The target is a GYD domain superfamily protein from Chloroflexota.

Target sequence: MATYVMLTTLTDQGRKTIKENPQRIKEVNKEVEAMGVKILAQYALLGPYDFINILEAKDNKVVSKVAVELGARGTLQTLTMAAMTLDEFIGNL

Starting minibinder sequence: SALEKYRKGEINFADFLEELAEEVGEDGKYSPKKEQALRNQAKNVAPMEDDVTEEEAEEFYDEVLNQ

Computed backbone of the complex, before any changes:
């Protein structure tokens, strides 16, 4: 299992969708988890990104499937990074 | 194809995603958003280690083209 950080930016279509149906966020979370990721933490942000998700997934294939599925909907764009705890980073030095 | 190149070890997973984006974009039956999403994800995974097997890449390829 590996940890990922996924930052998201809503498109104009995505902002309209969420304004009209805020519950869609929870529906998307369920869909994403069904694809094999676990959402460890999620926050709405102020600034150049709209959401941050801390995800756990098996590998790059799983997180890439999620990123492509979400992006193909046209409601958001993603920036995805592999992540590790500080202890893990120090231990691999 | 992108899949054939990946199976032969000629390209890594990031390059595979980029070439798959080209295949999707040339085909005309897919949304431009799918092509964009593939290119965006290629950039995101490029600095990562490649941990995707040939079998996993084939599964990904089939899913992308059959949606």
């Amino acid at each position: 299992m590996a940890t990922y950080v996924m930052l998201t930016t809503l498109t104009d279509q995505g902002r309209k969708t969420i304004k009209e149906n805020p519950q869609r966020i929870k529906e998307v979370n369920k869909e994403v988890e069904a694809m094999g990721v676990k959402i460890l933490a999620q926050y709405a942000l102020l600034g150049p990104y709209d959401f941050i998700n801390i995800l756990e997934a098996k590998d790059n294939k799983v997180v890439s499937k999620v990123a492509v599925e979400l992006g193909a909907r046209g409601t958001l764009q993603t920036l995805t990074m592999a992540a590790m705890t500080l202890d893990e980073f120090i231990g691999n030095l | 194809s992108a899949l054939e190149k990946y199976r032969k070890g000629e390209i890594n997973f990031a390059d595979f995603l980029e070439e798959l984006a080209e295949e999707v974009g040339e085909d005309g039956k897919y949304s431009p958003k799918k092509e964009q999403a593939l290119r965006n994800q290629a950039k995101n995974v490029a600095p990562m280690e490649d941990d995707v097997t040939e079998e996993e890449a084939e599964e990904f390829y089939d899913e992308v083209l059959n949606q």

All structures and outcomes here are computed, by predicting each complex and evaluating its interface, and none is measured.

Trial 1 changes the binder's asparagine 12 to serine, and the calculation strongly disfavors it. Asn12 lies in a loop and has no stable contact with the target, yet the serine variant cannot be placed reliably. The contacts do not explain this. The starting sequence remains the working design.

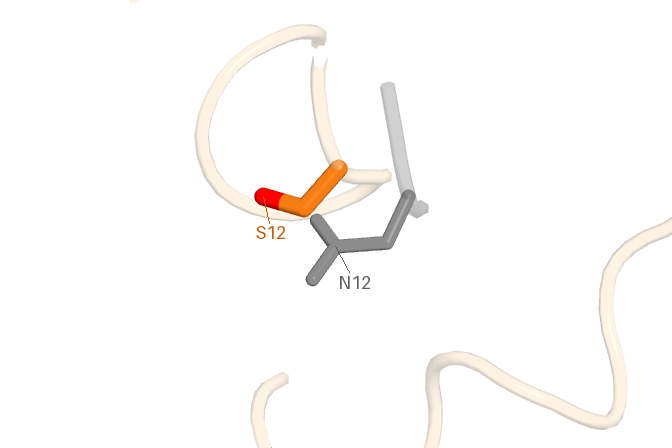
Asparagine 12 to serine, with the old side chain gray and the new one orange; target residues, blue in close-ups, are too distant to appear here. These views use one predicted model apiece and draw its polar contacts as dashes; the text counts only contacts that most of the models share.

Trial 2 changes glutamate 56 to arginine in binder helix 4 and is expected to reduce affinity sharply. Glu56 forms a salt bridge with target Lys58 and rests against Lys61, but also sits near the target's negative Asp59. Arginine yields no convincing complex, perhaps because it brings a long, positive side chain toward two lysines. The change is dropped.

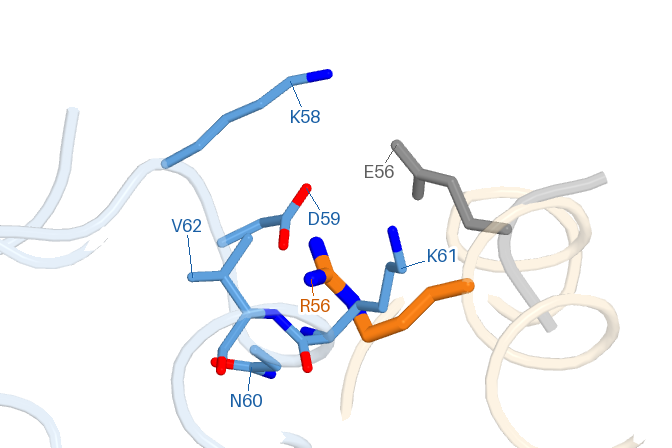
Glutamate 56 to arginine, overlaid on the earlier pose beside target Lys58, Asp59 and Lys61.

Trial 3 combines glutamine 41 to methionine with aspartate 51 to leucine, and the binder greatly underperforms in silico. Gln41, in helix 3, hydrogen bonds to target Ser64 and lies against Ala67 and Val68. The binder's loop residue Asp51 hydrogen bonds to both the backbone and side chain of target Asn60. Hydrophobic replacements would give up these bonds, which may be why no dependable binding mode emerges. Neither is kept.

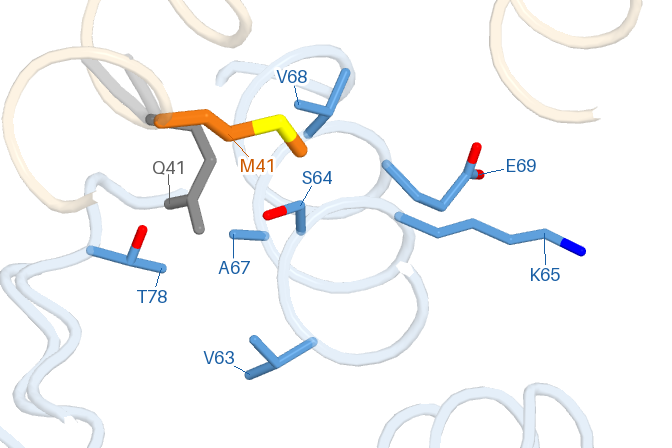
Glutamine 41 to methionine, overlaid on the earlier pose near target Ser64, Ala67 and Val68.

Trial 4 changes the binder's glutamate 56 to glycine and is expected to enhance affinity substantially. The salt bridge to target Lys58 disappears and Gly56 only grazes target Lys61, while binder Glu63 gains packing against target Lys65. A plausible reading is that glycine relieves repulsion from target Asp59 without adding arginine's bulk and positive charge, and that this outweighs the lost bridge. This variant becomes the working design.

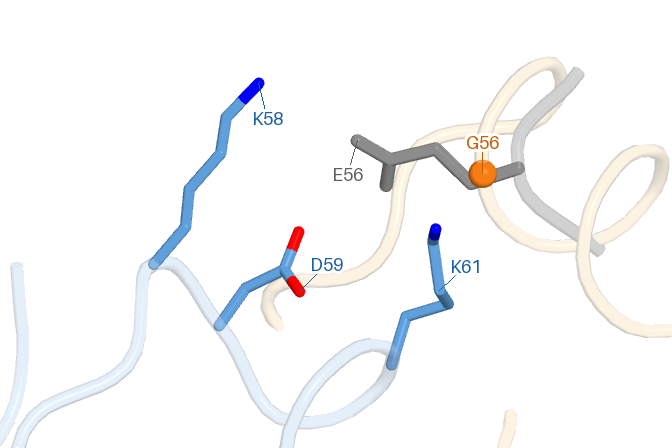
Glutamate 56 to glycine, with target Lys58, Asp59 and Lys61.

Trial 5 pairs glutamine 41 to tyrosine with methionine 48 to glutamine, a combination predicted to be very damaging. Met48 reaches from a binder loop to target Tyr4, Asn60, Met81 and Ala82. Glutamine may be too polar for that largely hydrophobic patch, and tyrosine too large for the place Gln41 occupies beside target Ser64. Either could account for the binder's uncertain placement, and both are discarded.

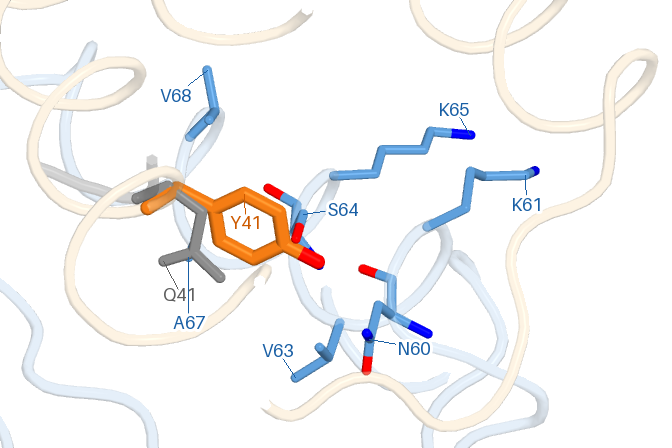
Glutamine 41 to tyrosine, overlaid on the earlier pose near target Ser64, Ala67 and Val68.

Trial 6 changes leucine 38 to phenylalanine and glutamine 67 to threonine, which is expected to hurt considerably. Leu38, in binder helix 3, makes a hydrophobic contact with target Val68, whereas the binder's terminal Gln67 only brushes target Glu69. The variant has no trustworthy pose. An aromatic ring might crowd Val68, but the two effects cannot be separated. The working design stands.

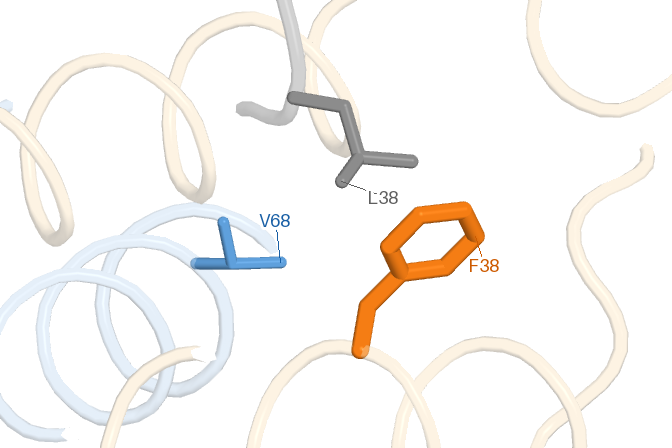
Leucine 38 to phenylalanine, overlaid on the earlier pose beside target Val68.

Trial 7 makes two changes in binder helix 3, lysine 33 to glutamine and asparagine 44 to threonine, and is heavily disfavored by the calculation. Position 33 keeps target Ala72 but loses Gly74, and position 44 keeps target Thr80 but loses Leu79. Binder Lys34 gains packing against Ala72, while binder Asn40 loses its hydrogen bond to the backbone of target Thr78. The helix appears to lose more grip than it gains, and the pair is dropped.

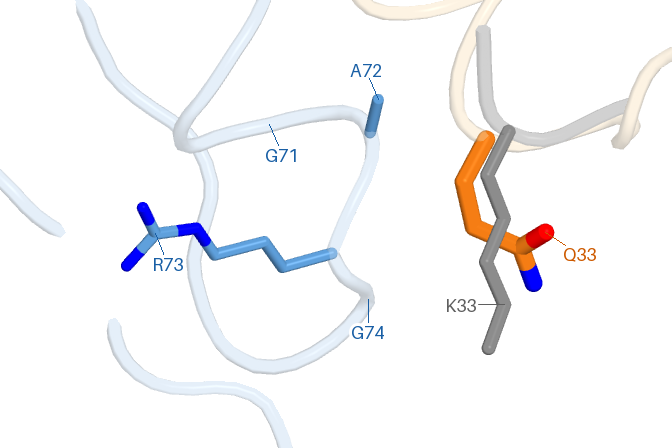
Lysine 33 to glutamine, with target Gly71, Ala72, Arg73 and Gly74.

Trial 8 changes valine 52 to leucine and returns glycine 56 to glutamate, and it underperforms in silico by a wide margin. Val52, in a binder loop, nestles against target Asn60 and Lys61. No reliable complex is predicted. Restoring glutamate undoes the gain of trial 4, so leucine's share of the loss is unclear. Val52 and Gly56 stay.

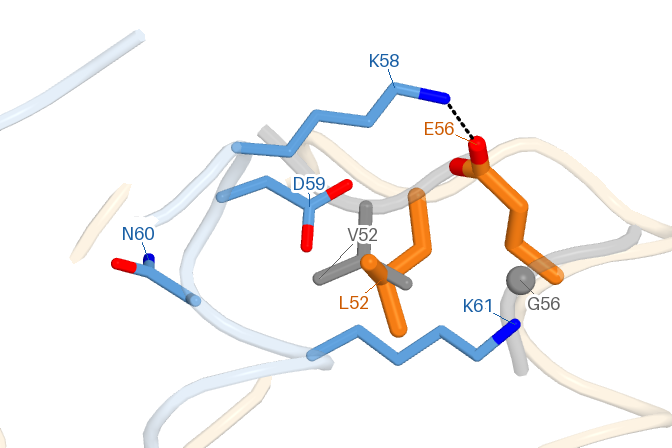
Valine 52 to leucine and glycine 56 to glutamate, with target Lys58, Asp59, Asn60 and Lys61.

Trial 9 joins aspartate 51 to proline with valine 52 to leucine, and the expected result is a large reduction in affinity. Both binder positions normally touch target Asn60. Proline cannot reproduce aspartate's hydrogen bonds and restricts the backbone, so it may distort this loop, although leucine could also contribute. The binder finds no clear position, and neither change is retained.

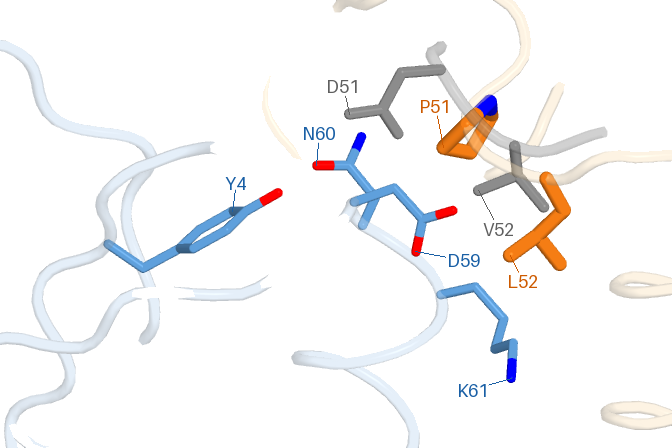
Aspartate 51 to proline and valine 52 to leucine, overlaid on the earlier pose near target Tyr4, Asp59, Asn60 and Lys61.

Trial 10 changes aspartate 51 to asparagine, again with valine 52 to leucine, and is predicted to be severely damaging. Asparagine preserves aspartate's size but replaces a charged carboxylate with a neutral amide, which could weaken the hydrogen bonds to target Asn60. The leucine might equally be what leaves the binding mode unresolved. The working design is unchanged.

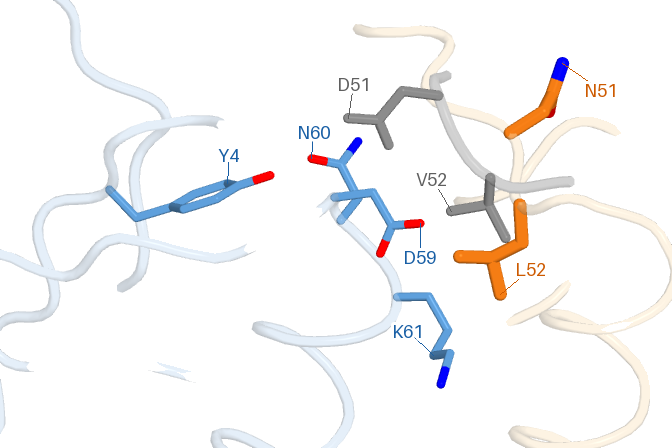
Aspartate 51 to asparagine and valine 52 to leucine, overlaid on the earlier pose near target Tyr4, Asp59, Asn60 and Lys61.

Trial 11 changes lysine 34 to arginine in binder helix 3, and the calculation strongly disfavors it. Lys34 makes only glancing contact with target Ala72, and arginine preserves its charge, yet the variant cannot be positioned with confidence. So slight a contact does not explain the result. Lysine stays.

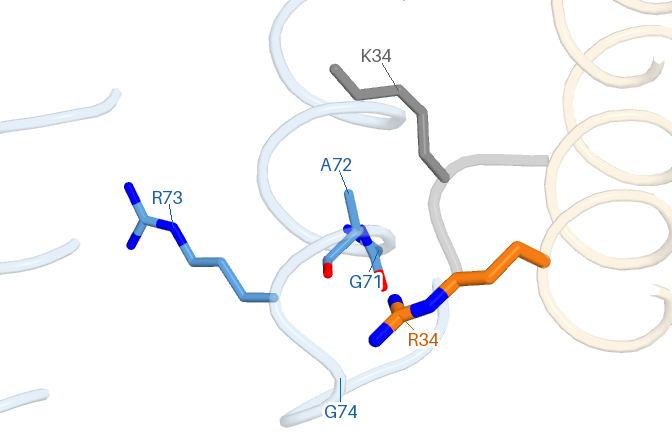
Lysine 34 to arginine, overlaid on the earlier pose near target Gly71, Ala72, Arg73 and Gly74.

Trial 12 combines lysine 33 to tyrosine with valine 52 to leucine and is expected to hurt greatly. Binder Lys33 lies against target Ala72 and Gly74, where a rigid ring may fit less easily than a flexible chain. No credible pose results, and the pair is discarded. Every variant carrying Leu52 fares poorly, but none tests it alone.

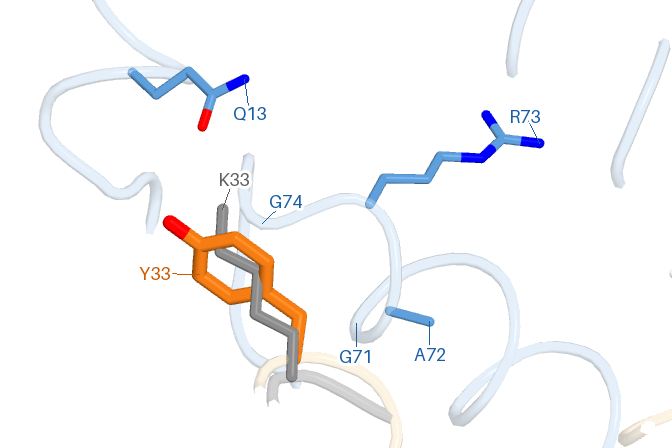
Lysine 33 to tyrosine, with target Gln13, Ala72, Arg73 and Gly74.

Trial 13 repeats asparagine 12 to serine, now with Gly56 in the binder, and it underperforms badly in silico. As in trial 1, the placement becomes uncertain although Asn12 has no lasting target contact. A role in shaping the binder's own loop is possible, but that is conjecture. Asn12 is retained.

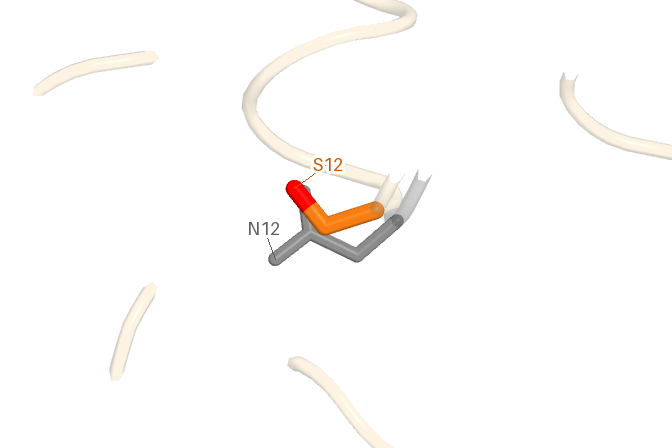
Asparagine 12 to serine, overlaid on the earlier pose, with no target residue near enough to show.

Trial 14 changes asparagine 44 to glutamate and glutamine 67 to lysine, and affinity is expected to fall steeply. Binder Asn44 rests on Leu79 and Thr80 in a target strand, where a longer, charged side chain may be hard to accommodate. Lysine at the binder's end could in principle attract target Glu69, but there is no reliable complex to show this. Both changes are dropped.

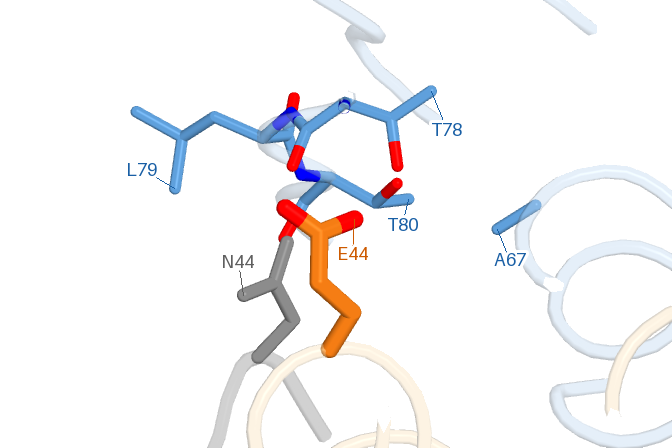
Asparagine 44 to glutamate, overlaid on the earlier pose near target Ala67, Thr78, Leu79 and Thr80.

Trial 15 changes the binder's leucine 38 to valine, which is predicted to be highly damaging. Valine is still hydrophobic, but it may be too short to reach target Val68, and its branching near the backbone suits a helix less well. The pose becomes uncertain, so Leu38 stays. Taken with trial 6, this suggests that shape matters here as well as hydrophobicity.

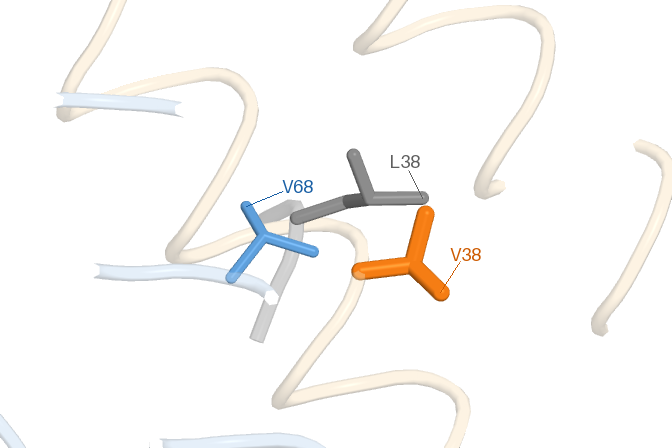
Leucine 38 to valine, overlaid on the earlier pose beside target Val68.

Trial 16 pairs asparagine 44 to histidine with aspartate 51 to serine, and the calculation heavily disfavors this binder. Histidine puts a ring where asparagine meets target Leu79 and Thr80, while serine may be too short to maintain the bonds to target Asn60. Either could explain the lack of a well-defined complex, and neither is carried forward.

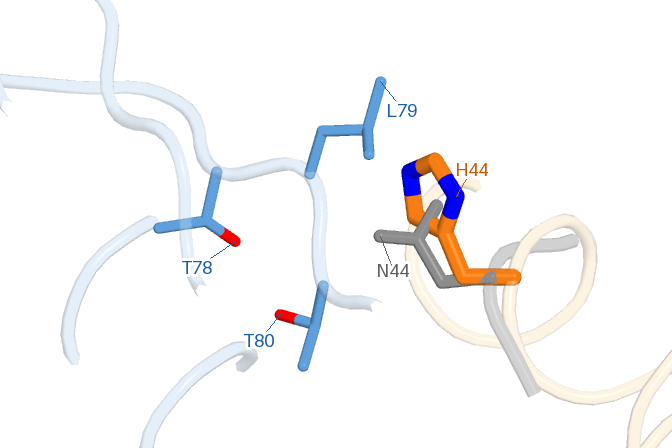
Asparagine 44 to histidine, with target Thr78, Leu79 and Thr80.

Trial 17 changes asparagine 44 to tyrosine and is expected to hurt substantially. The binder again has no dependable placement, and this time position 44 alone is responsible. The space against target Leu79 and Thr80 seems to suit a compact, neutral amide, an inference consistent with the threonine, glutamate and histidine variants. Asn44 remains.

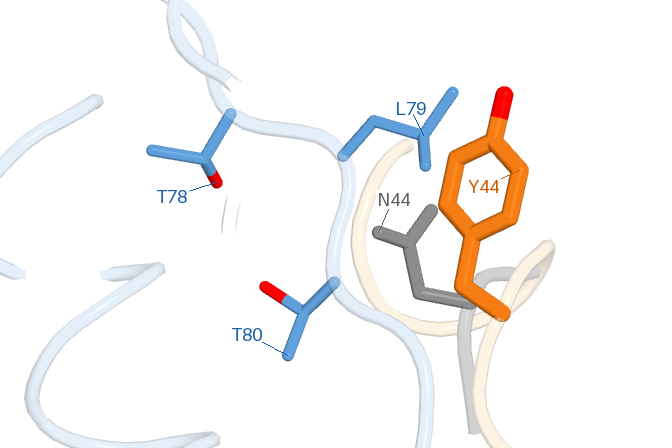
Asparagine 44 to tyrosine, with target Thr78, Leu79 and Thr80.

Trial 18 combines lysine 33 to asparagine with asparagine 40 to arginine, both in binder helix 3, and far outperforms the working design in silico. Asn33 keeps the contacts with target Ala72 and Gly74. Position 40 exchanges its hydrogen bond to the backbone of target Thr78 for packing against target Gln77, and binder Asn44 now bonds to the Thr78 backbone instead. Binder Lys34 also settles against Ala72, while binder Asp51 comes close to the like-charged target Asp59.

Arginine's reach may extend the contact along the strand while Asn44 keeps it anchored, in contrast to trial 7, where the Thr78 bond is lost without replacement. Neither change is tested alone, so the credit belongs to the pair, and both enter the working design.

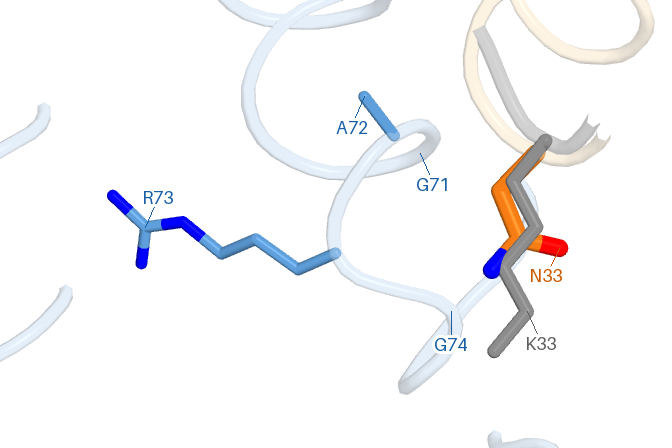
Lysine 33 to asparagine, with target Gly71, Ala72, Arg73 and Gly74.

Trial 19 changes glutamine 41 to asparagine and valine 52 to lysine, a pair predicted to be very damaging. Asparagine keeps the amide but is one carbon shorter, so it may fall short of target Ser64, Ala67 and Val68. Lysine would bring a positive charge beside target Lys61. The binder cannot be placed convincingly, and both changes are rejected.

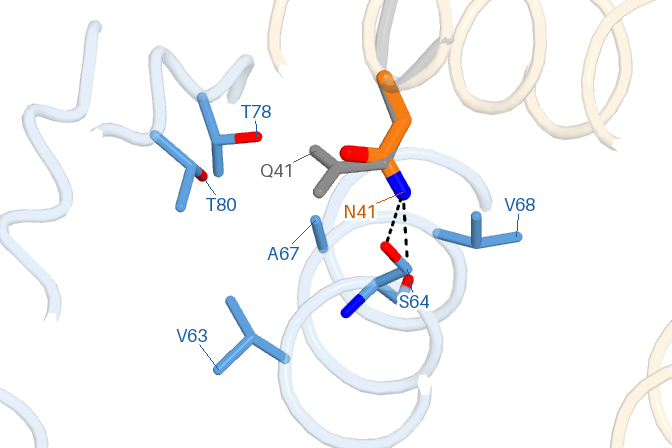
Glutamine 41 to asparagine, with target Ser64, Ala67, Val68 and Thr78.

The best design overall comes from trial 18 and is strongly favored over the start by the calculation. It carries lysine 33 to asparagine, asparagine 40 to arginine and glutamate 56 to glycine, and its interface is predicted with confidence.

Final minibinder sequence: SALEKYRKGEINFADFLEELAEEVGEDGKYSPNKEQALRRQAKNVAPMEDDVTEEGAEEFYDEVLNQ

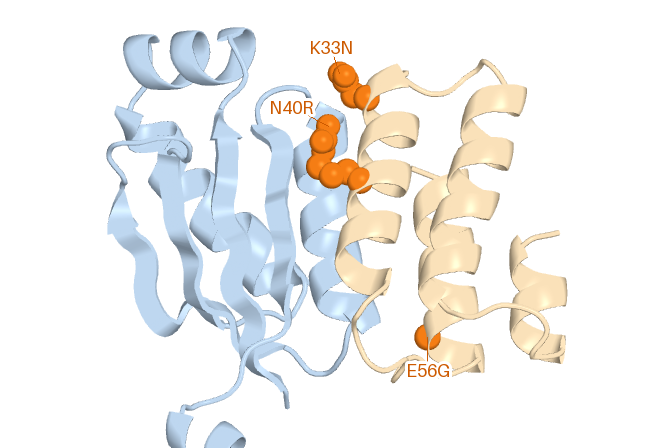
The final complex, with the target pale blue, the binder pale orange and the side chains that differ from the start as orange spheres.

The predictions favor a binder that covers the target helix running from Asn60 to Arg73, together with the neighboring strand. Along that helix, binder Ala37 and Leu38 supply aliphatic contacts to target Val68, and binder Gln41 offers an amide long enough to bond with target Ser64. The binder's Phe13 and Phe60 add aromatic packing, and its Glu59 and Glu63 pair with target Lys61 and Lys65, although no trial varies these four.

At the strand, the favored arrangement is a compact amide at binder position 44, bonding to the backbone of target Thr78, with binder Arg40 against target Gln77. It comes together with binder Asn33, beside target Ala72 and Gly74. In the binder's loop, the predictions favor hydrophobic Met48 against target Tyr4, Met81 and Ala82, with hydrogen-bonding Asp51 and small, nonpolar Val52 around target Asn60. At binder position 56, facing mixed target charges, glycine is preferred to either glutamate or arginine.

The clearest binder changes to avoid, because each is disfavored alone, are valine at 38, tyrosine at 44, arginine at 56 and, for reasons the contacts leave open, serine at 12 and arginine at 34. The predictions also argue against replacing Gln41, Met48, Asp51 or Val52, though that evidence comes only from paired changes.